# An antibody Fv against a bacterial L7Ae family protein

This site on a bacterial ribosomal protein of the L7Ae family posed a problem of mixed chemistry. A leucine and a cysteine offered a little nonpolar surface among the lysines and glutamates of a helix and a nearby loop. A binder had to cover that surface while compensating any charged groups it took out of water.

Target sequence: MSKGKHIPLRTCIGCGEKKPKRELLRIVRTEDNSISYDPKGKASGRGTYICPKKECLELAIKKKAFSYALKCEISRESLERLKEELEKEITRRGEMVV

Starting Fv: VH: QVQLVQSGAEVKKPGASVKVSCKASGYTYTSYRVNWMRQAPGQGLEWMGWINTGDGSTTYADKFQGRVTFTLDTSISTAYMELSRLRSDDTAVYYCARDSGLSRFPFIVKWGQGTLVTVSS VL: DVVMTQSPLSLPVTLGQPASISCRSSQSLLGPNGINFLHWYLQKPGQSPQLLIYLESLRAWGVPDRFSGSGSGTDFTLKISRVEAEDVGVYYCMQRLGDRGTFGQGTKLEIK

Predicted structure:
């Protein structure tokens, strides 16, 4: 089933902390420049990561870190869709900051 | 649900010490720093310092350096603040609080209910 | 030491009207990528403080959008677009530049 491998580390573009890739949410830019959450972590394209925390999502948005990391312009509409998608996943995982 | 539950109110005489406990639940304890604040009656908030629950390192505000000690018992997810050589102007509500868990972006997020410490002759 | 100065210290407001609280720091709180290390807390009567705004303008979970934060560097503002009865309490700004923190003196908001 699973293999005994080291889990590679990735940097959260919100808070800047390095964490195991499995603990992070992956956001991907596909060939058509679509931006979306990649729940399985296997989508083709340039990817970036955030912690599953609302604060890290809000930080990444405030810093314009998605555009920088994914090397593309992101429309307001695309960013709002992404934000809603990620907020649902953050809520589903039960990590909320009050 | 994140909770920080503090020990009950204390009455102390000048010159004594007090130790306030702060038990955390609902999150990974070692991933978040614990801050301590106090508030004298009718006065504003005052930051006392923090302890890193991962490695036990501390930072104390200059005003309290030498009188305050923060400690941990990670086996029961509990932080302690001990203030020695109490004076009447140490009468205050003492708060513990969990930090953001973002080492580059620290801010206080969740507060305990407060512990009244009264120092009277 | 970073000194935080709030004004006004007392703020009586008519229900439904806007309110504005100023916070000024003795040092710039602007960090990398345009992030300001300035936070706002509300302490309602008889309660522990609660996080309202973090990193200058980001609302904490459950905070209504009638609360907004703005400013940069040394000058910051908290605004309430329409004051409600539940907004009564003492508002504190706090800086967390580096590993130390400083609160402002507090602003007591009351319904007049």
């Amino acid at each position: 089933m699973s293999k005994g491998k080291h889990i590679p580390l990735r940097t959260c573009i919100g808070c800047g902390e390095k964490k195991p890739k499995r603990e992070l949410l992956r956001i991907v830019r596909t060939e058509d420049n679509s931006i979306s959450y990649d729940p399985k972590g296997k989508a083709s394209g340039r990817g970036t990561y955030i912690c599953p925390k609302k604060e890290c999502l809000e930080l990444a948005i405030k810093k314009k870190a998605f555009s920088y990391a994914l090397k593309c312009e992101i429309s307001r509409e695309s960013l709002e869709r992404l934000k809603e998608e990620l907020e649902k996943e953050i809520t589903r995982r039960g990590e909320m900051v009050v | 649900q994140v909770q920080l539950v503090q020990s009950g109110a204390e009455v102390k005489k000048p010159g004594a010490s007090v130790k306030v406990s702060c038990k955390a639940s609902g999150y990974t304890y070692t991933s978040y720093r614990v801050n301590w604040m106090r508030q004298a009656p009718g006065q504003g908030l005052e930051w006392m310092g923090w302890i890193n629950t991962g490695d036990g390192s501390t930072t104390y505000a200059d005003k309290f350096q030498g009188r305050v000690t923060f400690t941990l018992d990670t086996s029961i997810s509990t932080a302690y603040m001990e203030l020695s050589r109490l004076r009447s102007d140490d009468t205050a509500v003492y708060y513990c609080a969990r930090d953001s868990g973002l080492s580059r972006f620290p801010f206080i997020v969740k507060w305990g209910q407060g512990t009244l410490v009264t120092v009277s002759s | 030491d970073v000194v935080m100065t709030q004004s006004p210290l007392s703020l009586p407001v008519t229900l439904g009207q806007p309110a504005s609280i100023s916070c000024r720091s003795s040092q710039s709180l602007l960090g990398p990528n345009g992030i300001n290390f300035l936070h706002w807390y509300l302490q309602k009567p008889g309660q522990s403080p609660q996080l309202l705004i973090y990193l200058e303008s980001l609302r904490a979970w459950g905070v209504p959008d009638r609360f907004s934060g703005s400013g940069s560097g040394t000058d910051f503002t908290l605004k309430i677009s329409r004051v409600e009865a539940e907004d009564v309490g003492v508002y504190y700004c706090m800086q967390r530049l580096g590993d130390r923190g400083t609160f402002g003196q507090g602003t007591k908001l009351e319904i007049k």

All structures here were computed, and every gain, loss or neutral effect was likewise an estimate rather than a measurement. Numbering runs sequentially along each chain, not by an antibody scheme. Binder residues carry VH or VL, and the rest belong to the target. Each mutant was built on, and compared with, the best design so far, called the parent.

## CDR-L2 and CDR-H3 at the helix and loop

The first mutant was VH Tyr32Leu + VL Leu58Tyr. The original tyrosine grazed Lys53, while the leucine lay against Glu58 and Lys62. The pair was predicted to weaken binding greatly. No reliable complex emerged, so crowding of the helix by the new ring was only a possible explanation.

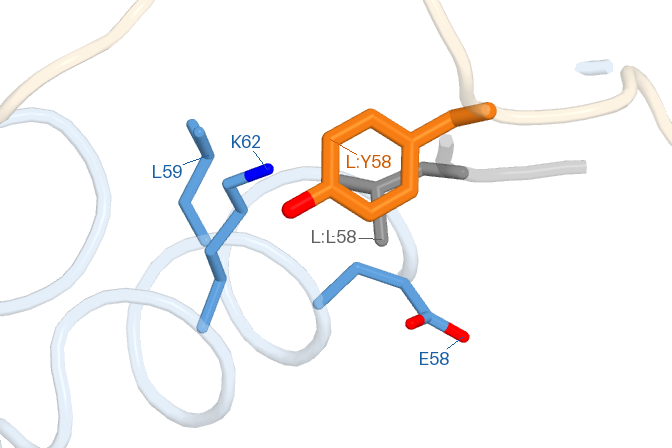
VL Leu58Tyr beside Glu58, Leu59 and Lys62, with the old side chain gray, the new one orange and target residues blue. Dashes in these pictures mark polar contacts in a single prediction; some don't hold up in repeat predictions, and the text doesn't count them.

VH Phe105Tyr + VL Leu58Ile changed the ring resting on Cys15 and Leu59, along with that same leucine. Binding was expected to be tighter, and this mutant became the parent. Both new side chains kept their predecessors' partners, so the contacts neither explained the gain nor assigned it to one replacement.

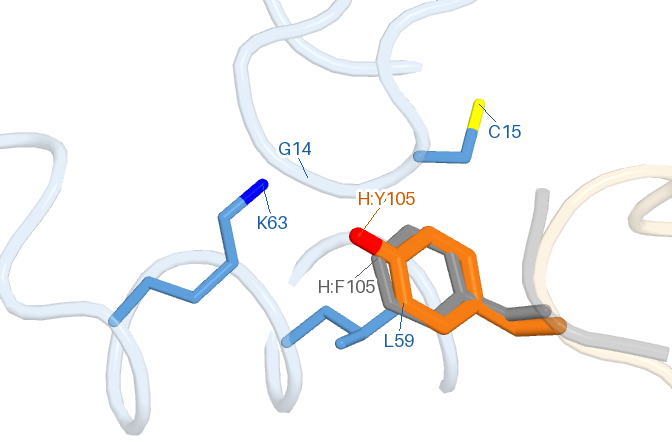
VH Phe105Tyr with target Gly14, Cys15, Leu59 and Lys63.

VH Arg98Glu + VH Arg104Glu + VH Tyr105Ser replaced an arginine that brushed Val97, another that lay on Gly16 and hydrogen-bonded to its backbone, and the ring over Cys15 and Leu59. Predicted affinity was severely compromised, with no dependable pose. Two charge reversals and the loss of a ring probably left CDR-H3 little to hold on with.

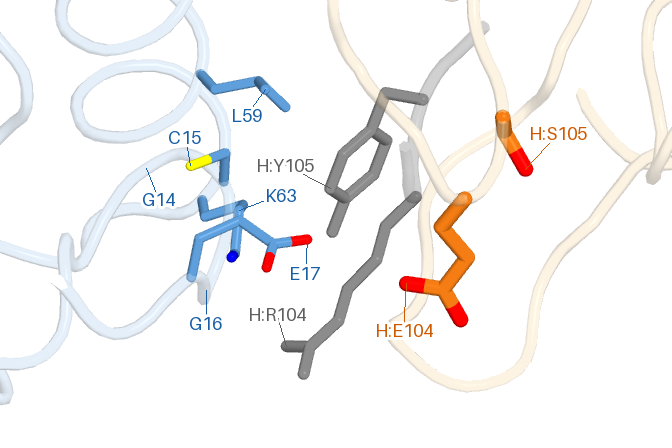
VH Tyr105Ser and VH Arg104Glu, overlaid on the parent's pose, near target Cys15, Gly16 and Leu59.

VL Glu56Asp + VL Ser57Gln altered two partners of Lys62, which made a salt bridge and a hydrogen bond respectively. The model suggested a worse binder. Glutamine kept the hydrogen bond, and the VH Ser103 backbone gained one to Glu17, but the aspartate made no lasting contact. Being one methylene shorter, it probably could not reach the lysine.

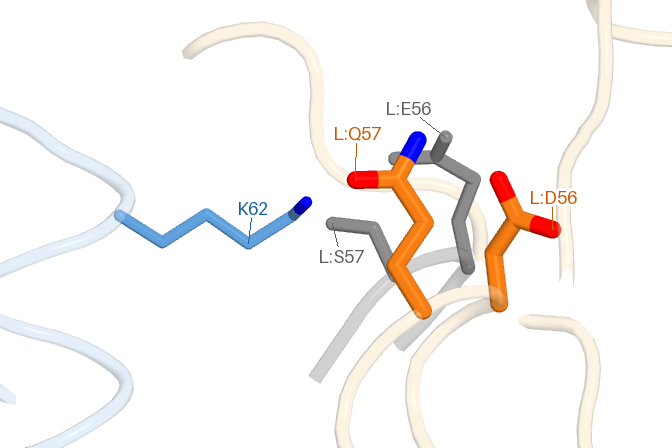
VL Ser57Gln and VL Glu56Asp around target Lys62.

## CDR-L1 and the helix lysines

In VL Leu30Val + VL Asn33Asp + VL Ser57Asp, the old leucine had no regular partner, the asparagine leaned on Lys63, and the serine hydrogen-bonded to Lys62. The result was a predicted affinity gain, and all three replacements were carried forward. VL Asp33 formed a salt bridge with Lys63 and VL Asp57 one with Lys62, while the valine stayed uninvolved. Charge pairing was the likely benefit, though neither bridge was tested alone.

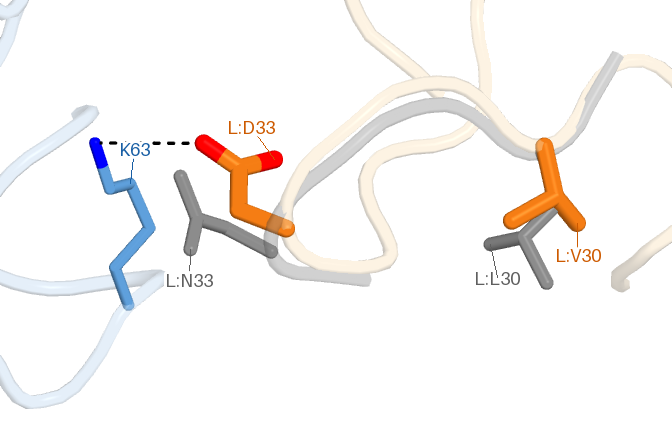
VL Asn33Asp and VL Leu30Val with target Lys63.

## The VH loops and their surroundings

VH Arg33Lys + VH Ser100Asn exchanged an arginine without persistent target contact and a serine whose backbone hydrogen-bonded to Lys53. These replacements left computed binding about as it was, and neither was kept. The lysine found no partner, and the asparagine preserved the bond, as is reasonable for a main-chain interaction.

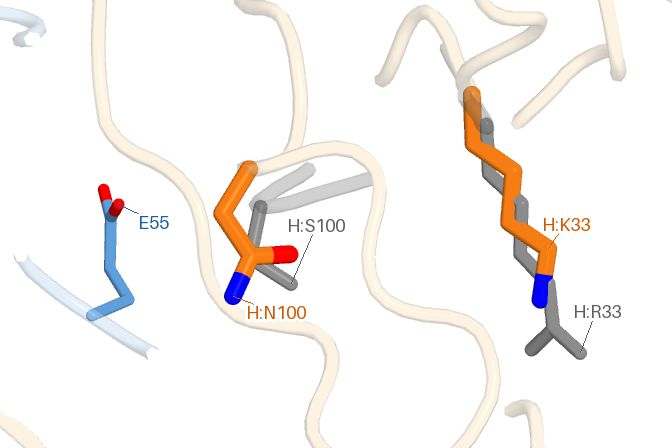
VH Ser100Asn and VH Arg33Lys with target Glu55.

VH Tyr29Phe + VH Ser100Asn paired the same serine replacement with one at a tyrosine that did not engage the target. Binding was expected to be little different, and the parent stayed. The bond to Lys53 survived again, and the phenylalanine added no contact.

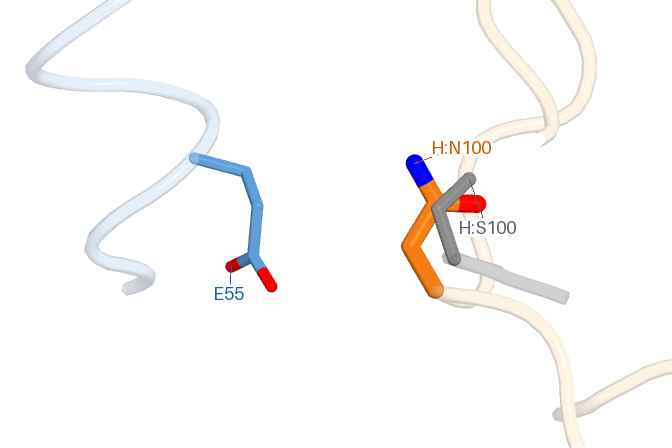
VH Ser100Asn beside target Glu55.

VH Tyr29Asp + VH Arg104Thr + VL Tyr54Asn changed that unengaged tyrosine, the arginine on Gly16, and a framework tyrosine lying against Glu55. Modelled affinity was badly compromised. The aspartate had no stable contact, the threonine only skimmed Cys15 and Glu17, and the asparagine hardly reached Glu55. VH Ser100 lost its bond to Lys53, although the VL Arg59 backbone gained one to Lys54. Shortening two contacting side chains plausibly loosened the fit.

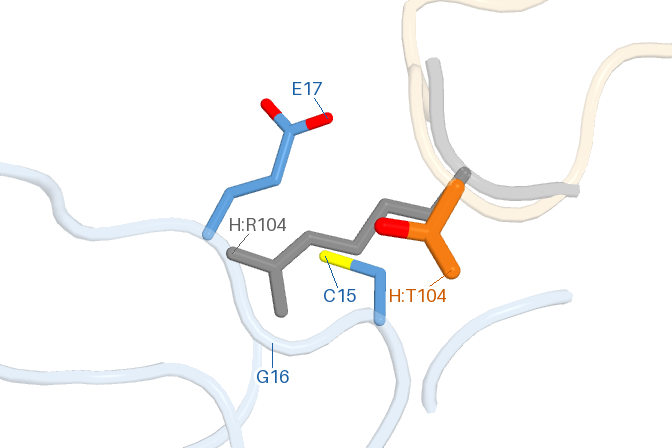
VH Arg104Thr against target Cys15, Gly16 and Glu17.

Next came VH Tyr105Phe + VH Ile108Thr. In this parent the tyrosine hydrogen-bonded to Lys63 as well as covering Cys15 and Leu59, whereas the isoleucine had no consistent target contact. The prediction was for a poorer binder. Phenylalanine kept the packing without the hydrogen bond, and VH Leu102 picked up Glu55. Either the missing hydroxyl or an effect of threonine on loop shape could have been responsible.

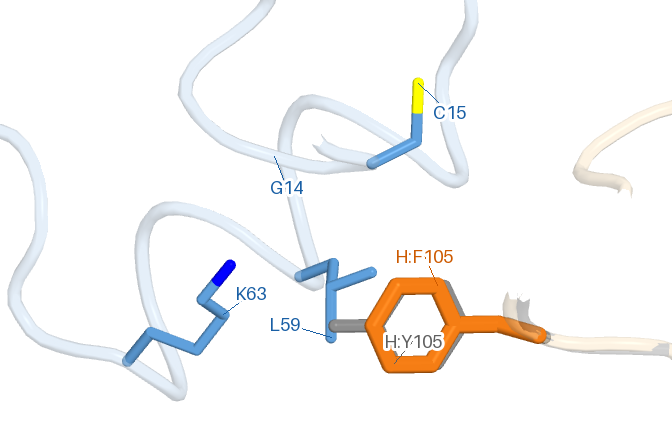
VH Tyr105Phe among target Gly14, Cys15, Leu59 and Lys63.

VH Ser103Thr + VH Arg104Glu + VL Tyr54Glu replaced the hydrogen-bond partners of Glu17 and Gly16, plus the ring on Glu55. A large affinity loss was predicted, and the Fv could not be placed with confidence. Repulsion was a reasonable suspect, since the new carboxylates would have sat near target glutamates.

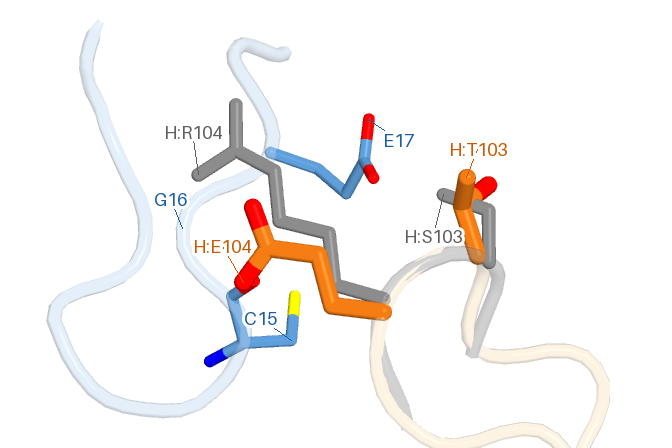
VH Arg104Glu and VH Ser103Thr, overlaid on the parent's pose, by target Cys15, Gly16 and Glu17.

## The surface around Cys15 and Leu59

VL Tyr54Leu + VL Leu55Val + VL Ile58Phe reshaped the surface facing the helix. The tyrosine had touched Glu55, the leucine had covered Leu59 with a backbone hydrogen bond to Lys62, and the isoleucine had spanned Glu58 and Lys62. Together the replacements sharply weakened predicted binding. VL Leu54 lost Glu55, VL Val55 kept the bond but shifted its packing to Lys62, and VL Phe58 held only Glu58. VH Arg104 also lost its bond to Gly16, suggesting that the poor fit spread across the interface.

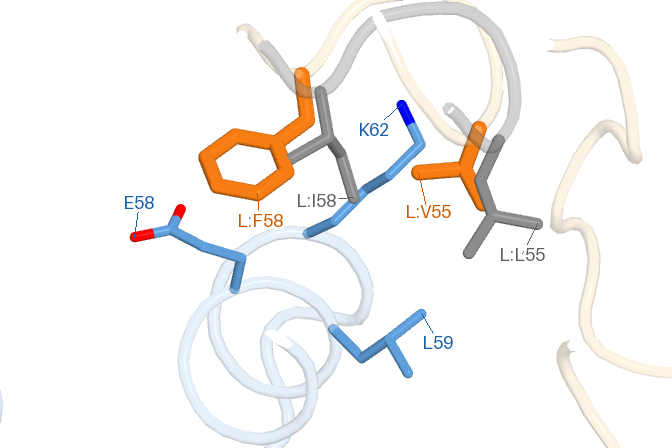
VL Leu55Val and VL Ile58Phe facing target Glu58, Leu59 and Lys62.

VH Leu102Phe + VH Tyr105Arg + VL Leu55Phe replaced a leucine on Cys15 and Cys56, the tyrosine on Cys15, Leu59 and Lys63, and the leucine on Leu59. Binding was expected to be much weaker. VH Phe102 spread onto Glu55 and Leu59, VL Phe55 kept the old contacts, and some packing appeared elsewhere. However, VH Arg105 found no stable partner and VH Arg104 let go of Gly16. The added packing apparently could not make up for those losses.

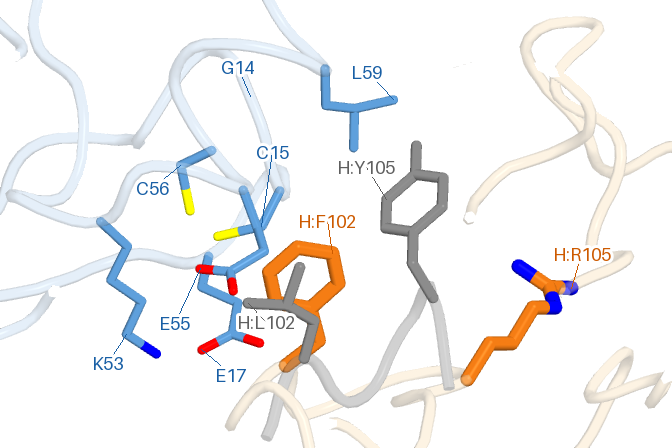
VH Leu102Phe and VH Tyr105Arg near target Cys15, Glu55, Cys56 and Leu59.

VH Ser100Asn + VH Tyr105Phe revisited the serine bonded to Lys53 and the tyrosine bonded to Lys63. Computed affinity was essentially unaltered, and the parent was retained. The Lys53 bond and ring packing remained, the Lys63 bond went, and VH Arg104 moved its hydrogen bond to the Cys15 backbone. The hydroxyl thus seemed dispensable here, which cast suspicion on VH Ile108Thr in the earlier loss.

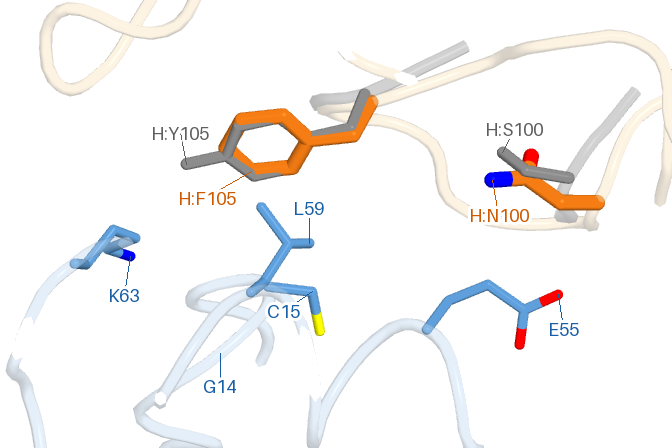
VH Tyr105Phe and VH Ser100Asn with target Cys15, Glu55, Leu59 and Lys63.

## The VL loops along the helix

VL Asp33Asn + VL Leu55Lys changed the salt-bridge partner of Lys63 and the leucine covering Leu59. This was modelled as a far worse binder, without a convincing pose. Asparagine had been accommodated in earlier parents, so a charge against Leu59, close to the helix lysines, was the likelier problem, though it was not isolated.

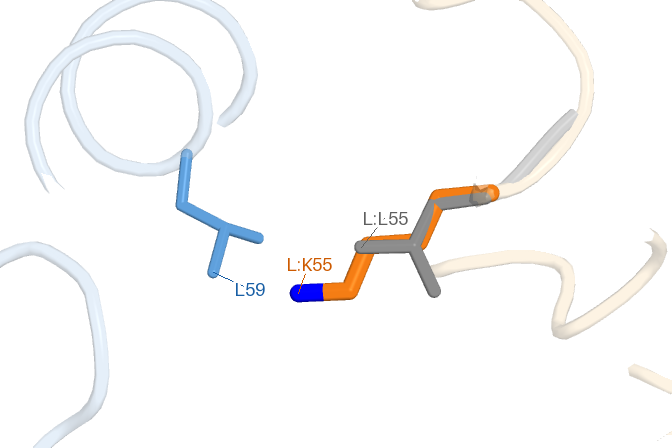
VL Leu55Lys, overlaid on the parent's pose, at target Leu59.

VL Asp33Pro + VL Ile58Tyr + VL Trp61Tyr replaced the aspartate on Lys63, the isoleucine on Glu58 and Lys62, and a tryptophan on Lys54. Predicted affinity fell steeply, and no trustworthy structure resulted. Proline may have distorted CDR-L1 as well as removing a charge. Every mutant with an aromatic at VL 58 fared badly, but each carried other replacements too.

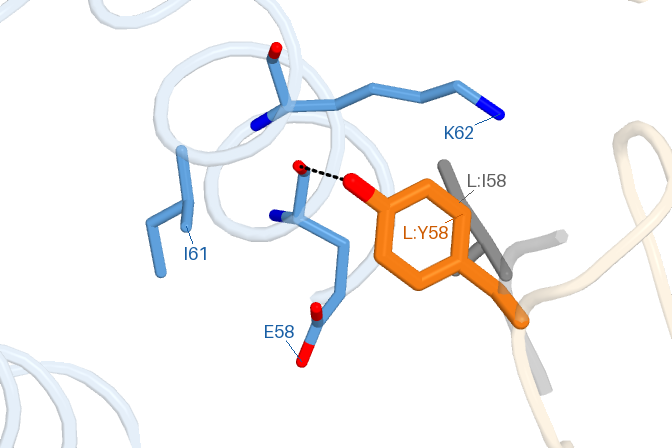
VL Ile58Tyr beside target Glu58, Ile61 and Lys62.

## The tip of CDR-H3

VH Ser103Leu + VH Arg104Leu + VH Tyr105Thr replaced consecutive residues that hydrogen-bonded to Glu17, Gly16 and Lys63. The combination was predicted to weaken binding severely and gave no reliable pose. Leucine side chains cannot form hydrogen bonds, and threonine was probably too small to cover Cys15 and Leu59.

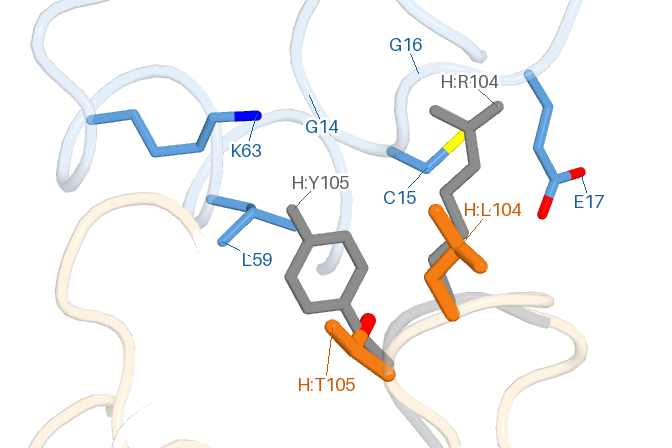
VH Tyr105Thr and VH Arg104Leu near target Cys15, Gly16, Leu59 and Lys63.

VH Arg104Leu + VH Tyr105Glu left the serine alone while changing the partners of Gly16 and the nonpolar patch. Binding was again expected to be far weaker, with the pose unresolved. The arginine's hydrogen-bond donors were gone, and burying a carboxylate against Cys15 and Leu59 would probably have been costly even with Lys63 nearby.

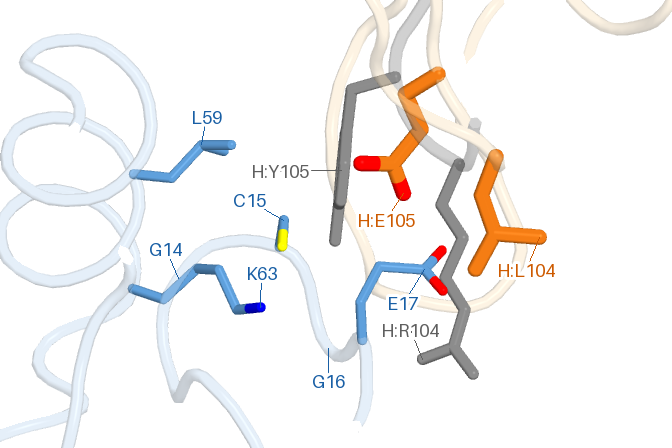
VH Tyr105Glu and VH Arg104Leu, overlaid on the parent's pose, near target Cys15, Gly16, Leu59 and Lys63.

VH Tyr29Phe + VH Ser103Lys changed the unengaged CDR-H1 tyrosine and the serine hydrogen-bonded to Glu17. Predicted affinity improved, and both replacements were kept. The lysine lay against Glu17 and hydrogen-bonded to it through its own backbone, while VL Trp61 gained contact with Met96. The phenylalanine still had no target partner and had earlier been part of a neutral pair, making the lysine the likelier contributor. Its length and charge may have suited Glu17, although no salt bridge appeared.

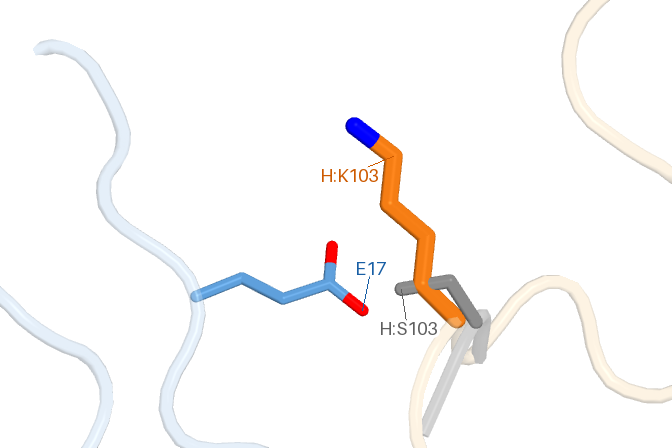
VH Ser103Lys beside target Glu17.

## The whole interface

That mutant was the best design overall, with a confidently modelled interface and far better predicted binding than the start. It carried VH Tyr29Phe + VH Ser103Lys + VH Phe105Tyr and VL Leu30Val + VL Asn33Asp + VL Ser57Asp + VL Leu58Ile.

Final Fv: VH: QVQLVQSGAEVKKPGASVKVSCKASGYTFTSYRVNWMRQAPGQGLEWMGWINTGDGSTTYADKFQGRVTFTLDTSISTAYMELSRLRSDDTAVYYCARDSGLKRYPFIVKWGQGTLVTVSS VL: DVVMTQSPLSLPVTLGQPASISCRSSQSLVGPDGINFLHWYLQKPGQSPQLLIYLEDIRAWGVPDRFSGSGSGTDFTLKISRVEAEDVGVYYCMQRLGDRGTFGQGTKLEIK

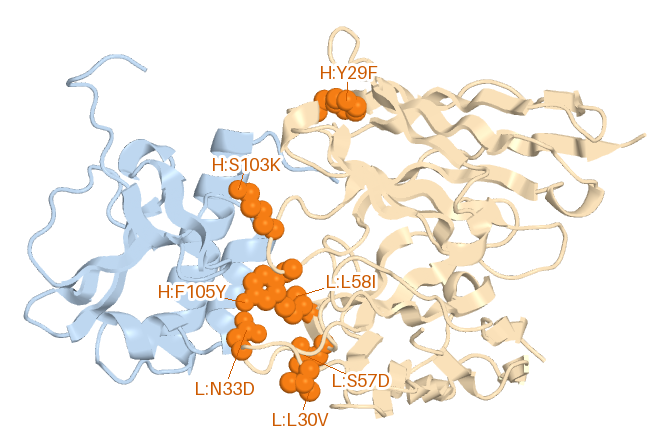
The final complex, with the target pale blue, the binder pale orange and side chains that differ from the start as orange spheres.

On the heavy chain, the predictions favored an aromatic ring at VH 105 over Cys15 and Leu59, with VH Leu102 also on Cys15. They favored arginine at VH 104 to hold the target loop's backbone, and probably lysine at VH 103 against Glu17. VH 100 bound through its main chain and accepted serine or asparagine.

On the light chain, they favored carboxylates able to reach the helix lysines: aspartate at VL 33 for Lys63, and glutamate at VL 56 with aspartate at VL 57 for Lys62. The preferred packing came from VL Tyr54 on Glu55, VL Leu55 on Leu59, and an aliphatic side chain at VL 58.

They disfavored charges over the nonpolar patch, acids near Glu17 or Glu55, rings at VL 58, and loss of either VH Arg104 or the ring at VH 105. Because every mutant combined replacements, these preferences were better supported as a pattern than at any single position.